# Substitutions in a nanobody designed against Helicobacter aminoalkylphosphonic acid N-acetyltransferase

The target is aminoalkylphosphonic acid N-acetyltransferase from Helicobacter.

Target sequence: MQELITPKEIQNAYNLMQELRPYLSLEEFTTKVAYQQENMQYRLFASYHKSQNIIGLCGVMPFFVLYREKCLYICDFIIAPHLRGQGLGQRFLQEIEEMAKKEGYSQIELSSNLKREEAHRFYEKKMNFQKMSYVFVKSLK

Starting nanobody (VHH), numbered sequentially along the chain: EVQLVESGGGVVQPGGSLRLSCVASRIIVSKSIMAWYRQTPGNQRDWLATIYTKGETLYADSVKGRFTVSRDNAKNTVYLQMNSLRPEDTALYYCRDMIDNYWGQGTLVTVSS

The predicted pose of the binder on its target:
């Protein structure tokens, strides 16, 4: 896997990230990533299978909260739709876990939309995540 | 209140050049992500170029190689250098602060023989 750092490198991730975040324009995507990198320690990793094209993306940041050990938060995770079901997601997330262990993280955390039942099975059955909490969101508009 | 004021628009022949300026007040352009857009009548604003806090730049394919975004931090100003202008570049050009979503009023560029 490779960390994508510059706006030009991030631009190459747009088409795949748009499958996960369909309402973002290119310039909004690159702006938000740059902001998160500068202010929130966000890191975007790309996976390349046997091609030069990006087939997987994982965005992460530190989650240093009082009720967790040293935790890495997974903000974004996607495998190219046409490559799903081939164990590529498991291998990529295992690489992220290995990196996290090397950097001293003892936990990883994510949230997943209630509608994403296939993703929930992947995290629980393949990756041994446990369901722990509800996420509550309130609009302040 | 934040203000972005574009200037430097005008009439130019095809193949010509113009430099647009966006002077900002009550924000610091070097601490924000600044962009240029353009709009033709009846259409949405099209993104052209972005300059990031560290000075990196990104361009839309339609203008890559012809347009250059830059800034002068001492003057709190963002520039768009437009070269090899074409009739299809005729539009109202806007400066935008991408973090807090402020827009200027625009400056008109007309490319006509």
């Amino acid at each position: 896997m490779q960390e994508l750092i510059t706006p030009k490198e991030i631009q190459n991730a747009y088409n795949l990230m748009q499958e996960l975040r369909p309402y973002l324009s290119l310039e909004e995507f690159t702006t938000k990533v740059a902001y998160q990198q500068e202010n929130m320690q966000y890191r975007l990793f790309a996976s390349y299978h046997k091609s030069q094209n990006i087939i997987g993306l994982c965005g992460v940041m530190p989650f240093f909260v009082l009720y967790r050990e040293k935790c890495l938060y997974i903000c974004d995770f996607i495998i190219a739709p046409h490559l799903r079901g081939q164990g590529l997601g498991q291998r990529f997330l295992q690489e992220i876990e290995e990196m996290a262990k090397k950097e001293g993280y003892s936990q990883i955390e994510l949230s997943s939309n209630l509608k994403r039942e296939e993703a929930h099975r992947f995290y629980e059955k393949k990756m041994n995540f446990q369901k722990m909490s509800y996420v509550f969101v309130k609009s302040l508009k | 209140e934040v203000q972005l004021v574009e200037s430097g628009g005008g009439v130019v022949q095809p193949g010509g050049s113009l430099r647009l300026s966006c002077v900002a007040s009550r924000i610091i352009v070097s601490k924000s992500i600044m962009a240029w857009y353009r709009q033709t009548p009846g259409n949405q604003r099209d993104w052209l170029a972005t300059i990031y806090t560290k000075g990196e730049t990104l361009y839309a394919d339609s203008v890559k190689g012809r347009f250059t975004v830059s800034r002068d931090n001492a003057k709190n100003t963002v520039y768009l250098q437009m070269n090899s202008l074409r009739p299809e570049d005729t539009a109202l050009y806007y400066c935008r602060d991408m973090i807090d979503n402020y827009w200027g009023q625009g400056t008109l560029v007309t490319v006509s023989s």

All structures and outcomes below are computational predictions, and none has been tested experimentally.

## 1. L58K

The CDR2 substitution L58K ranks far lower than the starting design, which remains the baseline. L58 packs against target K8, Q11 and T30, whereas the lysine variant cannot be placed on the target with confidence. Lysine replaces a branched hydrocarbon with a flexible, positively charged chain, which is probably costly to bury, especially beside target K8.

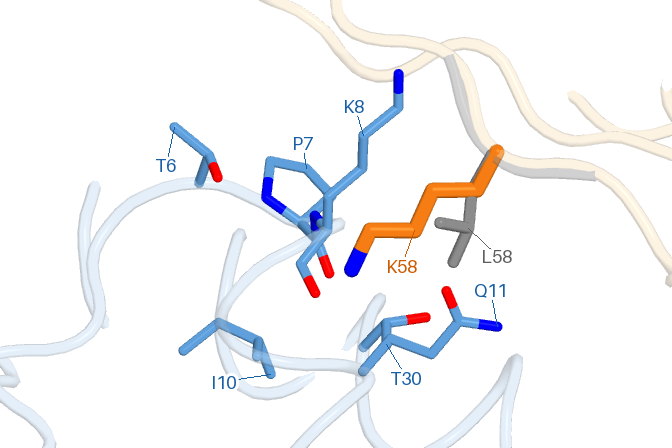
L58K overlaid on the baseline pose, with the old side chain in gray, the new one in orange and target residues, including K8, Q11 and T30, in blue. Here and below, any dashes link polar atoms that lie close in one sampled model; some don't hold up in repeat predictions, and the text doesn't count them.

## 2. T57I

With T57I, also in CDR2, the modelled interaction gets weaker, and threonine is retained. T57 only grazes target K8, and the larger, nonpolar isoleucine makes no persistent contact with the target. So marginal a difference in contacts does not explain the decline.

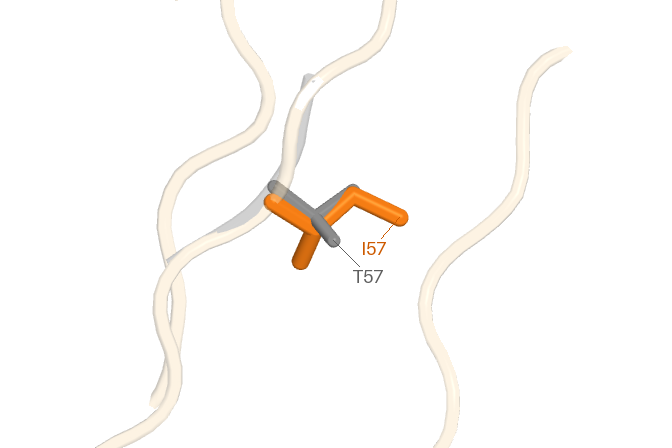
T57I, with no target residue near enough to be shown.

## 3. I33D

I33D in CDR1 makes the nanobody far less likely to bind, by the model, and is discarded. I33 rests against T31 in a target helix; with aspartate, no reliable arrangement of the complex emerges. A carboxylate gives up favorable hydration on entering an interface, and it is presumably a poor replacement for hydrocarbon packed against a threonine.

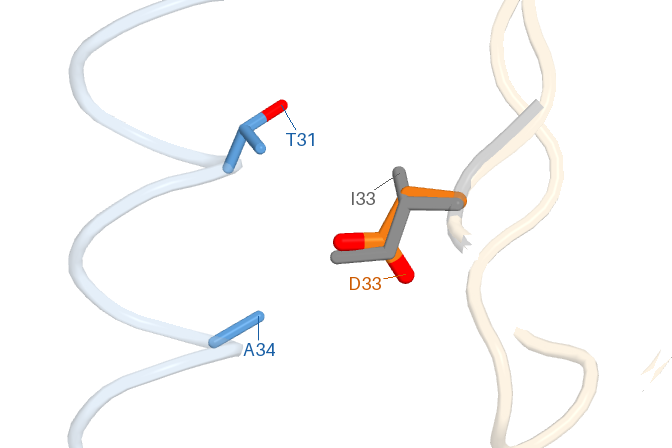
I33D superimposed on the baseline pose, beside target T31 and A34.

## 4. S32R

The CDR1 variant S32R ranks higher and becomes the baseline. Neither the small serine nor the long, positively charged arginine contacts the target consistently. Elsewhere, however, binder I99 in CDR3 gains packing against target T31 in addition to its contact with Y35. The benefit may therefore be indirect, arising from an adjustment in how the binder's loops meet the helix.

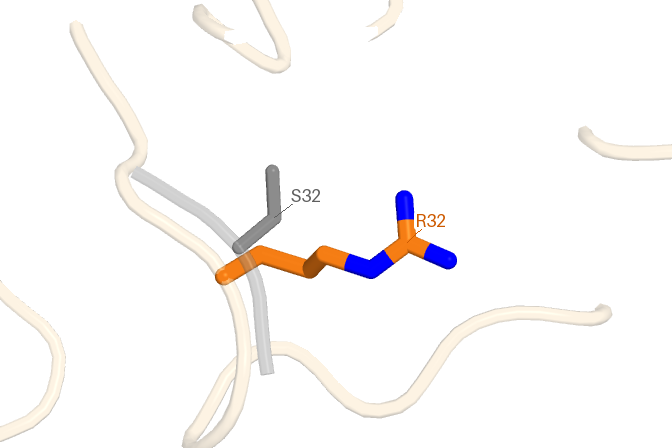
S32R, with no target residue within drawing distance.

## 5. L58F

L58F in CDR2 ranks far below the new baseline and is not kept. Leucine's packing against target K8, Q11 and T30 gives way to an uncertain placement of the whole binder. Phenylalanine is nonpolar like leucine, so hydrophobicity alone appears insufficient here. Its larger, rigid ring may not fit the space that leucine occupies.

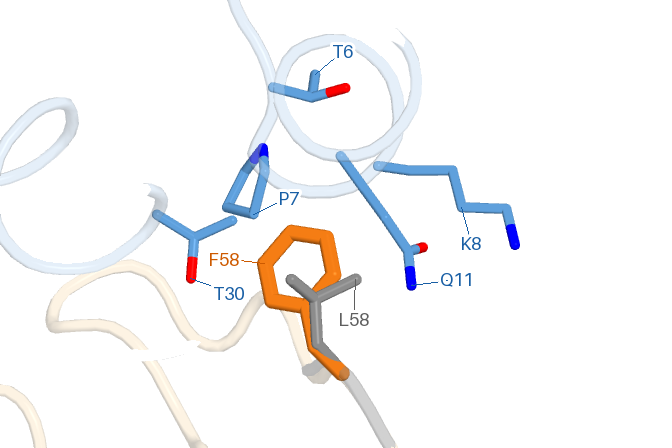
L58F laid onto the baseline pose, among target P7, K8, Q11 and T30.

## 6. E56P

Introducing E56P into CDR2 makes the modelled interaction much weaker, and the baseline stands. E56 lies against target P7, but the proline variant has no dependable predicted binding mode. Proline restricts backbone rotation and removes an amide hydrogen, so it may distort the segment that presents binder Y52 and L58 to the target.

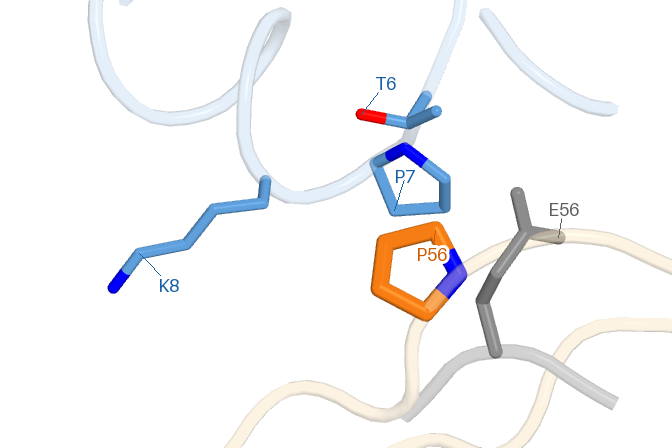
E56P overlaid on the baseline pose, near target T6, P7 and K8.

## 7. E56D

E56D, at the same CDR2 position, ranks higher and joins S32R in the baseline. Aspartate packs against target P7 as glutamate does, keeping the negative charge on a side chain shorter by one methylene. The contact partner is unchanged and offers no clear explanation, although a more compact, less flexible residue may settle more easily beside the proline ring.

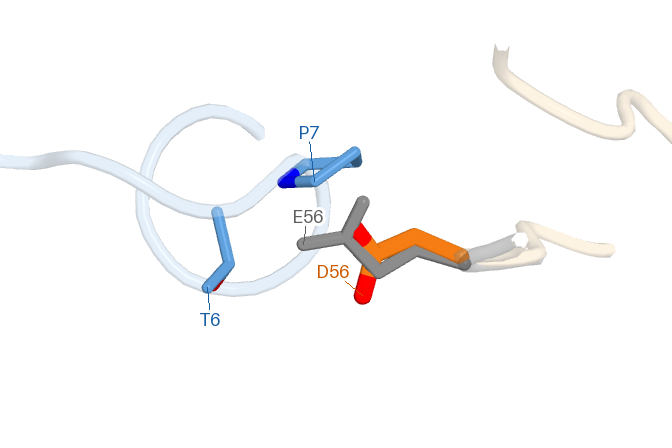
E56D next to target T6 and P7.

## 8. I99F

By the model, the CDR3 variant I99F is far less likely to bind, so isoleucine stays. I99 touches both T31 and Y35 of the target, about one helical turn apart, while F99 retains only Y35. An aromatic ring can pair well with tyrosine, but here it seems less suited than the branched isoleucine to bridging the two residues.

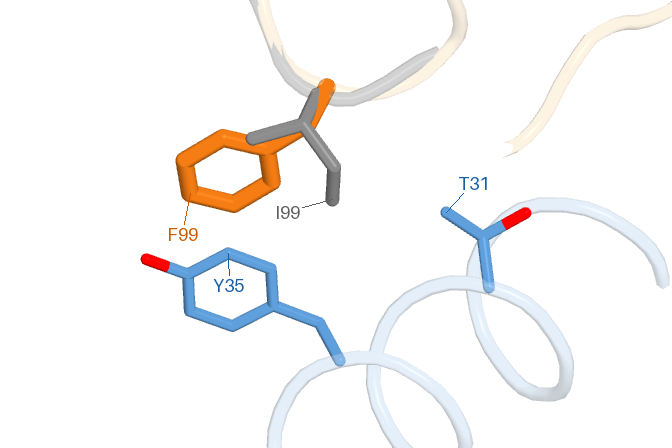
I99F with target T31 and Y35.

## 9. L58Q

L58Q in CDR2 ranks far lower and is dropped. Glutamine forms hydrogen bonds with target Q11 and T30 and still packs against T30, but loses leucine's packing against K8 and Q11. Interfacial hydrogen bonds largely replace bonds already made with water, so their net gain is probably too small to offset the lost nonpolar contact.

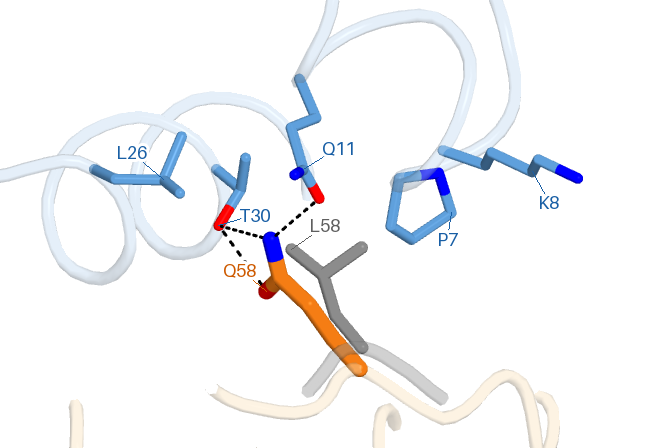
L58Q surrounded by target P7, K8, Q11, L26 and T30.

## 10. Y52R

With Y52R in CDR2, the modelled interaction gets far weaker, leaving the baseline unchanged. Y52 packs against target P7, T30 and A34 and hydrogen-bonds to T30; the arginine variant yields no trustworthy complex. Proline, alanine and the threonine methyl group offer a largely nonpolar surface, which likely suits an aromatic ring better than a flexible, charged chain.

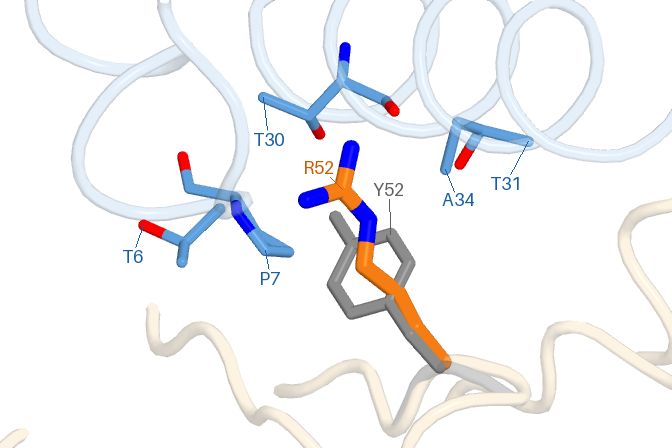
Y52R superimposed on the baseline pose, with target P7, T30, T31 and A34.

## 11. I33T and M98Y

Combining I33T in CDR1 with M98Y in CDR3 gives a variant that ranks far lower, and neither is carried forward. In the baseline, both residues pack against target T31, and M98 also reaches target E27. After the change, the binder's position is uncertain. Threonine offers less nonpolar surface than isoleucine, and tyrosine is bulkier and stiffer than methionine. Either could disrupt packing around T31, and their effects cannot be separated.

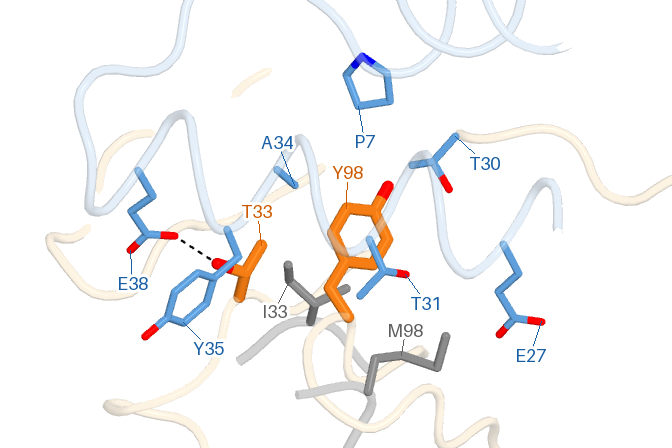
I33T and M98Y, with target residues including E27, T31, A34 and Y35.

## 12. Y52F and D100K

Together, Y52F in CDR2 and D100K in CDR3 make the nanobody more likely to bind, by the model, and both enter the baseline alongside S32R and E56D. F52 preserves the ring's packing against target P7, T30 and A34 while giving up the hydrogen bond to T30, which suggests that this bond is dispensable. Binder position 100 reverses its charge but has no stable target contact in either form. Binder L58 also gains packing against target P7. Neither substitution is tested alone, so the improvement belongs to the pair.

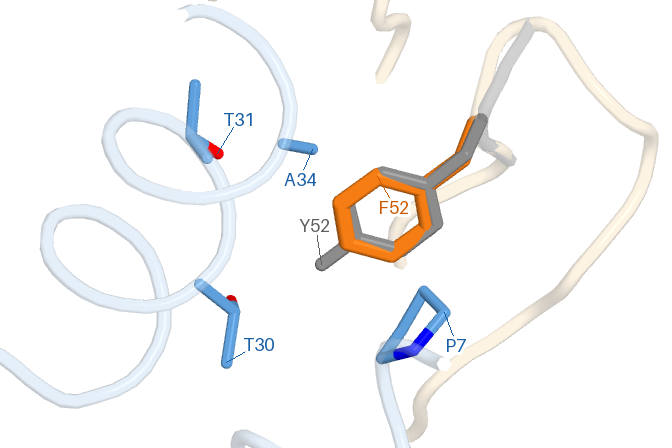
Y52F facing target P7, T30, T31 and A34.

## 13. L58Q

On the updated baseline, L58Q again ranks far lower, and leucine is retained. L58 now packs against target P7, K8 and T30. Glutamine keeps only the T30 packing and, as in variant 9, hydrogen-bonds to Q11 and T30. The same result in two backgrounds supports the inference that well-fitted nonpolar contact matters more at this CDR2 site than added polar bonds.

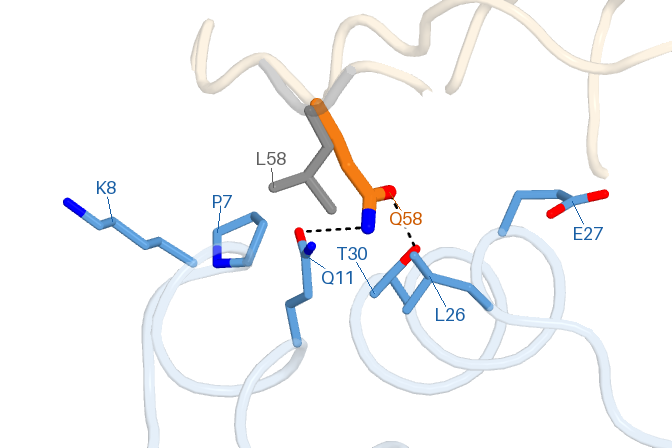
L58Q with nearby target residues, including P7, K8, Q11 and T30.

## 14. M98L

The CDR3 substitution M98L greatly weakens the modelled interaction and is not adopted. Methionine spans target E27 and T31, on successive turns of a helix, whereas leucine contacts only T31. Both side chains are hydrophobic and similar in volume, but leucine is shorter and branched. Methionine's reach and flexibility probably allow the additional contact with E27.

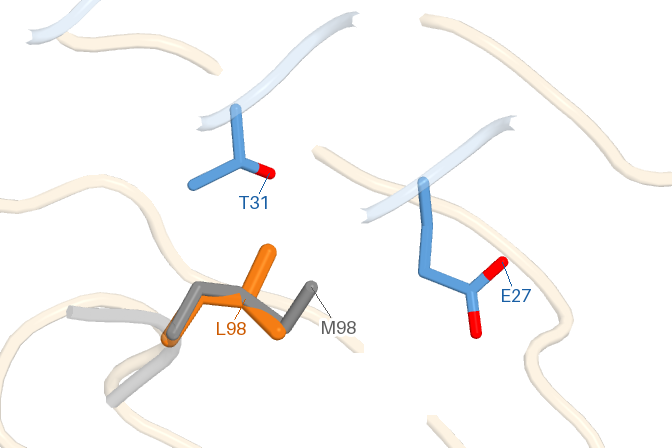
M98L beside target E27 and T31.

## 15. T57V

T57V in CDR2 ranks about level with the baseline, which keeps threonine. The glancing contact with target K8 disappears, and valine forms no lasting replacement. Valine resembles threonine in shape but lacks its hydroxyl, so neither that group nor the K8 contact seems important. The decline with T57I might instead reflect isoleucine's extra bulk, although the two variants have different backgrounds.

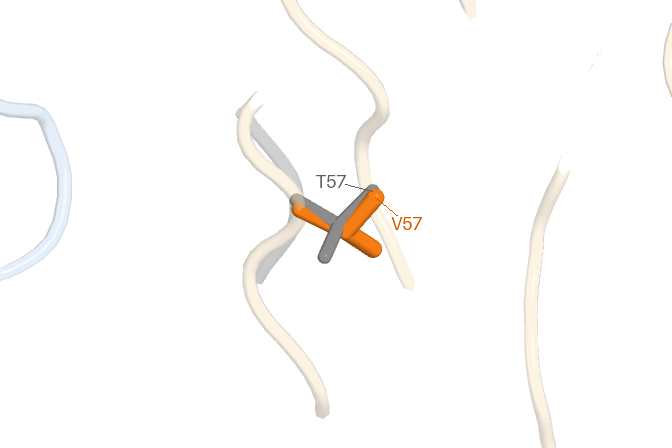
T57V, with no target residue close enough to appear.

## 16. M98F and I99V

The adjacent CDR3 substitutions M98F and I99V leave the nanobody much less likely to bind, by the model, and both are discarded. F98 keeps target T31 but loses E27, as leucine does at this position. V99, one carbon smaller than isoleucine, keeps target Y35 but loses T31. Elsewhere, binder I33 gains packing against Y35, and binder framework residue Y37 gains a hydrogen bond to E27. These additions apparently cannot compensate for the lost CDR3 contacts, though each substitution's share of the decline is unknown.

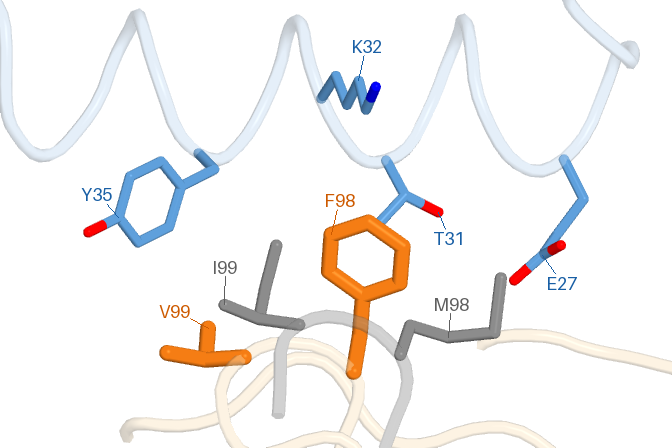
M98F and I99V alongside target E27, T31, K32 and Y35.

## 17. T53D and L58I

The CDR2 pair T53D and L58I ranks lower, so the baseline is unchanged. T53 packs against target E38 and hydrogen-bonds to it, whereas D53 brings a negative charge close to that glutamate. I58 keeps leucine's contacts with target P7 and T30 but exchanges K8 for Q11. Repulsion between the carboxylates is a plausible cause, but the altered branching at position 58 may also contribute.

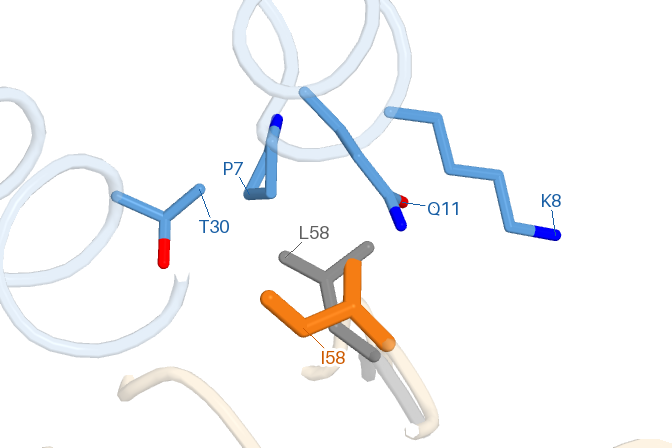
L58I among target P7, K8, Q11 and T30.

## 18. V29I

With V29I in CDR1, the modelled interaction is essentially unchanged, and valine stays. Neither residue makes sustained contact with the target, consistent with a small, conservative change outside the interface having little effect.

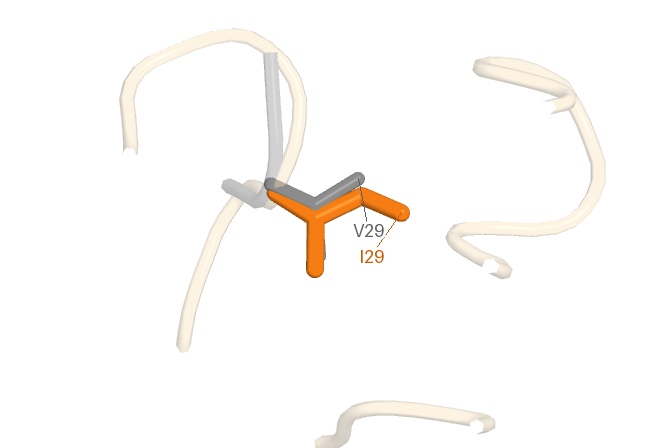
V29I, with no target residue in drawing range.

## Final design and predicted preferences

The best design overall is variant 12, which carries S32R, Y52F, E56D and D100K. It ranks far higher than the starting nanobody, and its interface is predicted with confidence.

Final sequence: EVQLVESGGGVVQPGGSLRLSCVASRIIVSKRIMAWYRQTPGNQRDWLATIFTKGDTLYADSVKGRFTVSRDNAKNTVYLQMNSLRPEDTALYYCRDMIKNYWGQGTLVTVSS

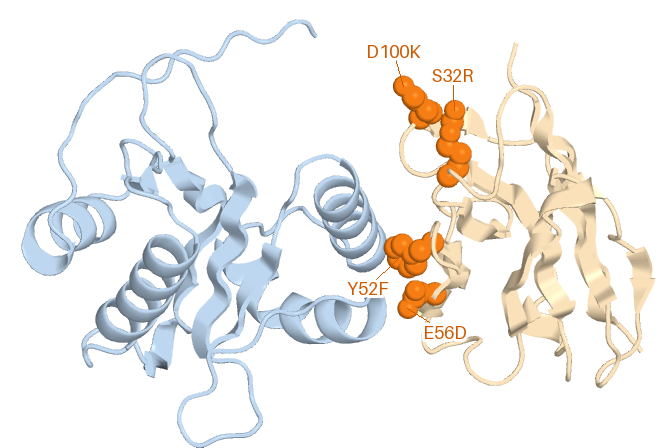
The final complex, with the target in pale blue, the binder in pale orange and the side chains introduced by S32R, Y52F, E56D and D100K as orange spheres.

The predictions favor closely fitted nonpolar side chains against this mostly helical site. In CDR2, these are an aromatic ring at position 52, over target P7, T30 and A34, and leucine at 58, against P7, K8 and T30. Binder I33, M98 and I99 converge on target T31, with the flexible methionine extending to E27 and I99 to Y35. Binder framework residue W47 also packs against E27, although no variant tests it.

Among polar residues, the favored design retains a neutral hydrogen-bonding threonine at 53, opposite target E38, and has aspartate at 56, beside target P7. Arginine at 32 is favored despite lacking a steady contact, while lysine at 100 is supported only in combination with F52.

The predictions disfavor the charged residues tried at binder positions 33, 52 and 58, proline at 56, isoleucine at 57 and, less certainly, an acid facing target E38. They also disfavor trading the packing of L58 for hydrogen bonds. Even hydrophobic replacements rank far lower when the shape changes, as with phenylalanine at 58 or 99 and leucine at 98, so the preferred side chains at these positions are those with the length and branching to touch neighboring target residues at once.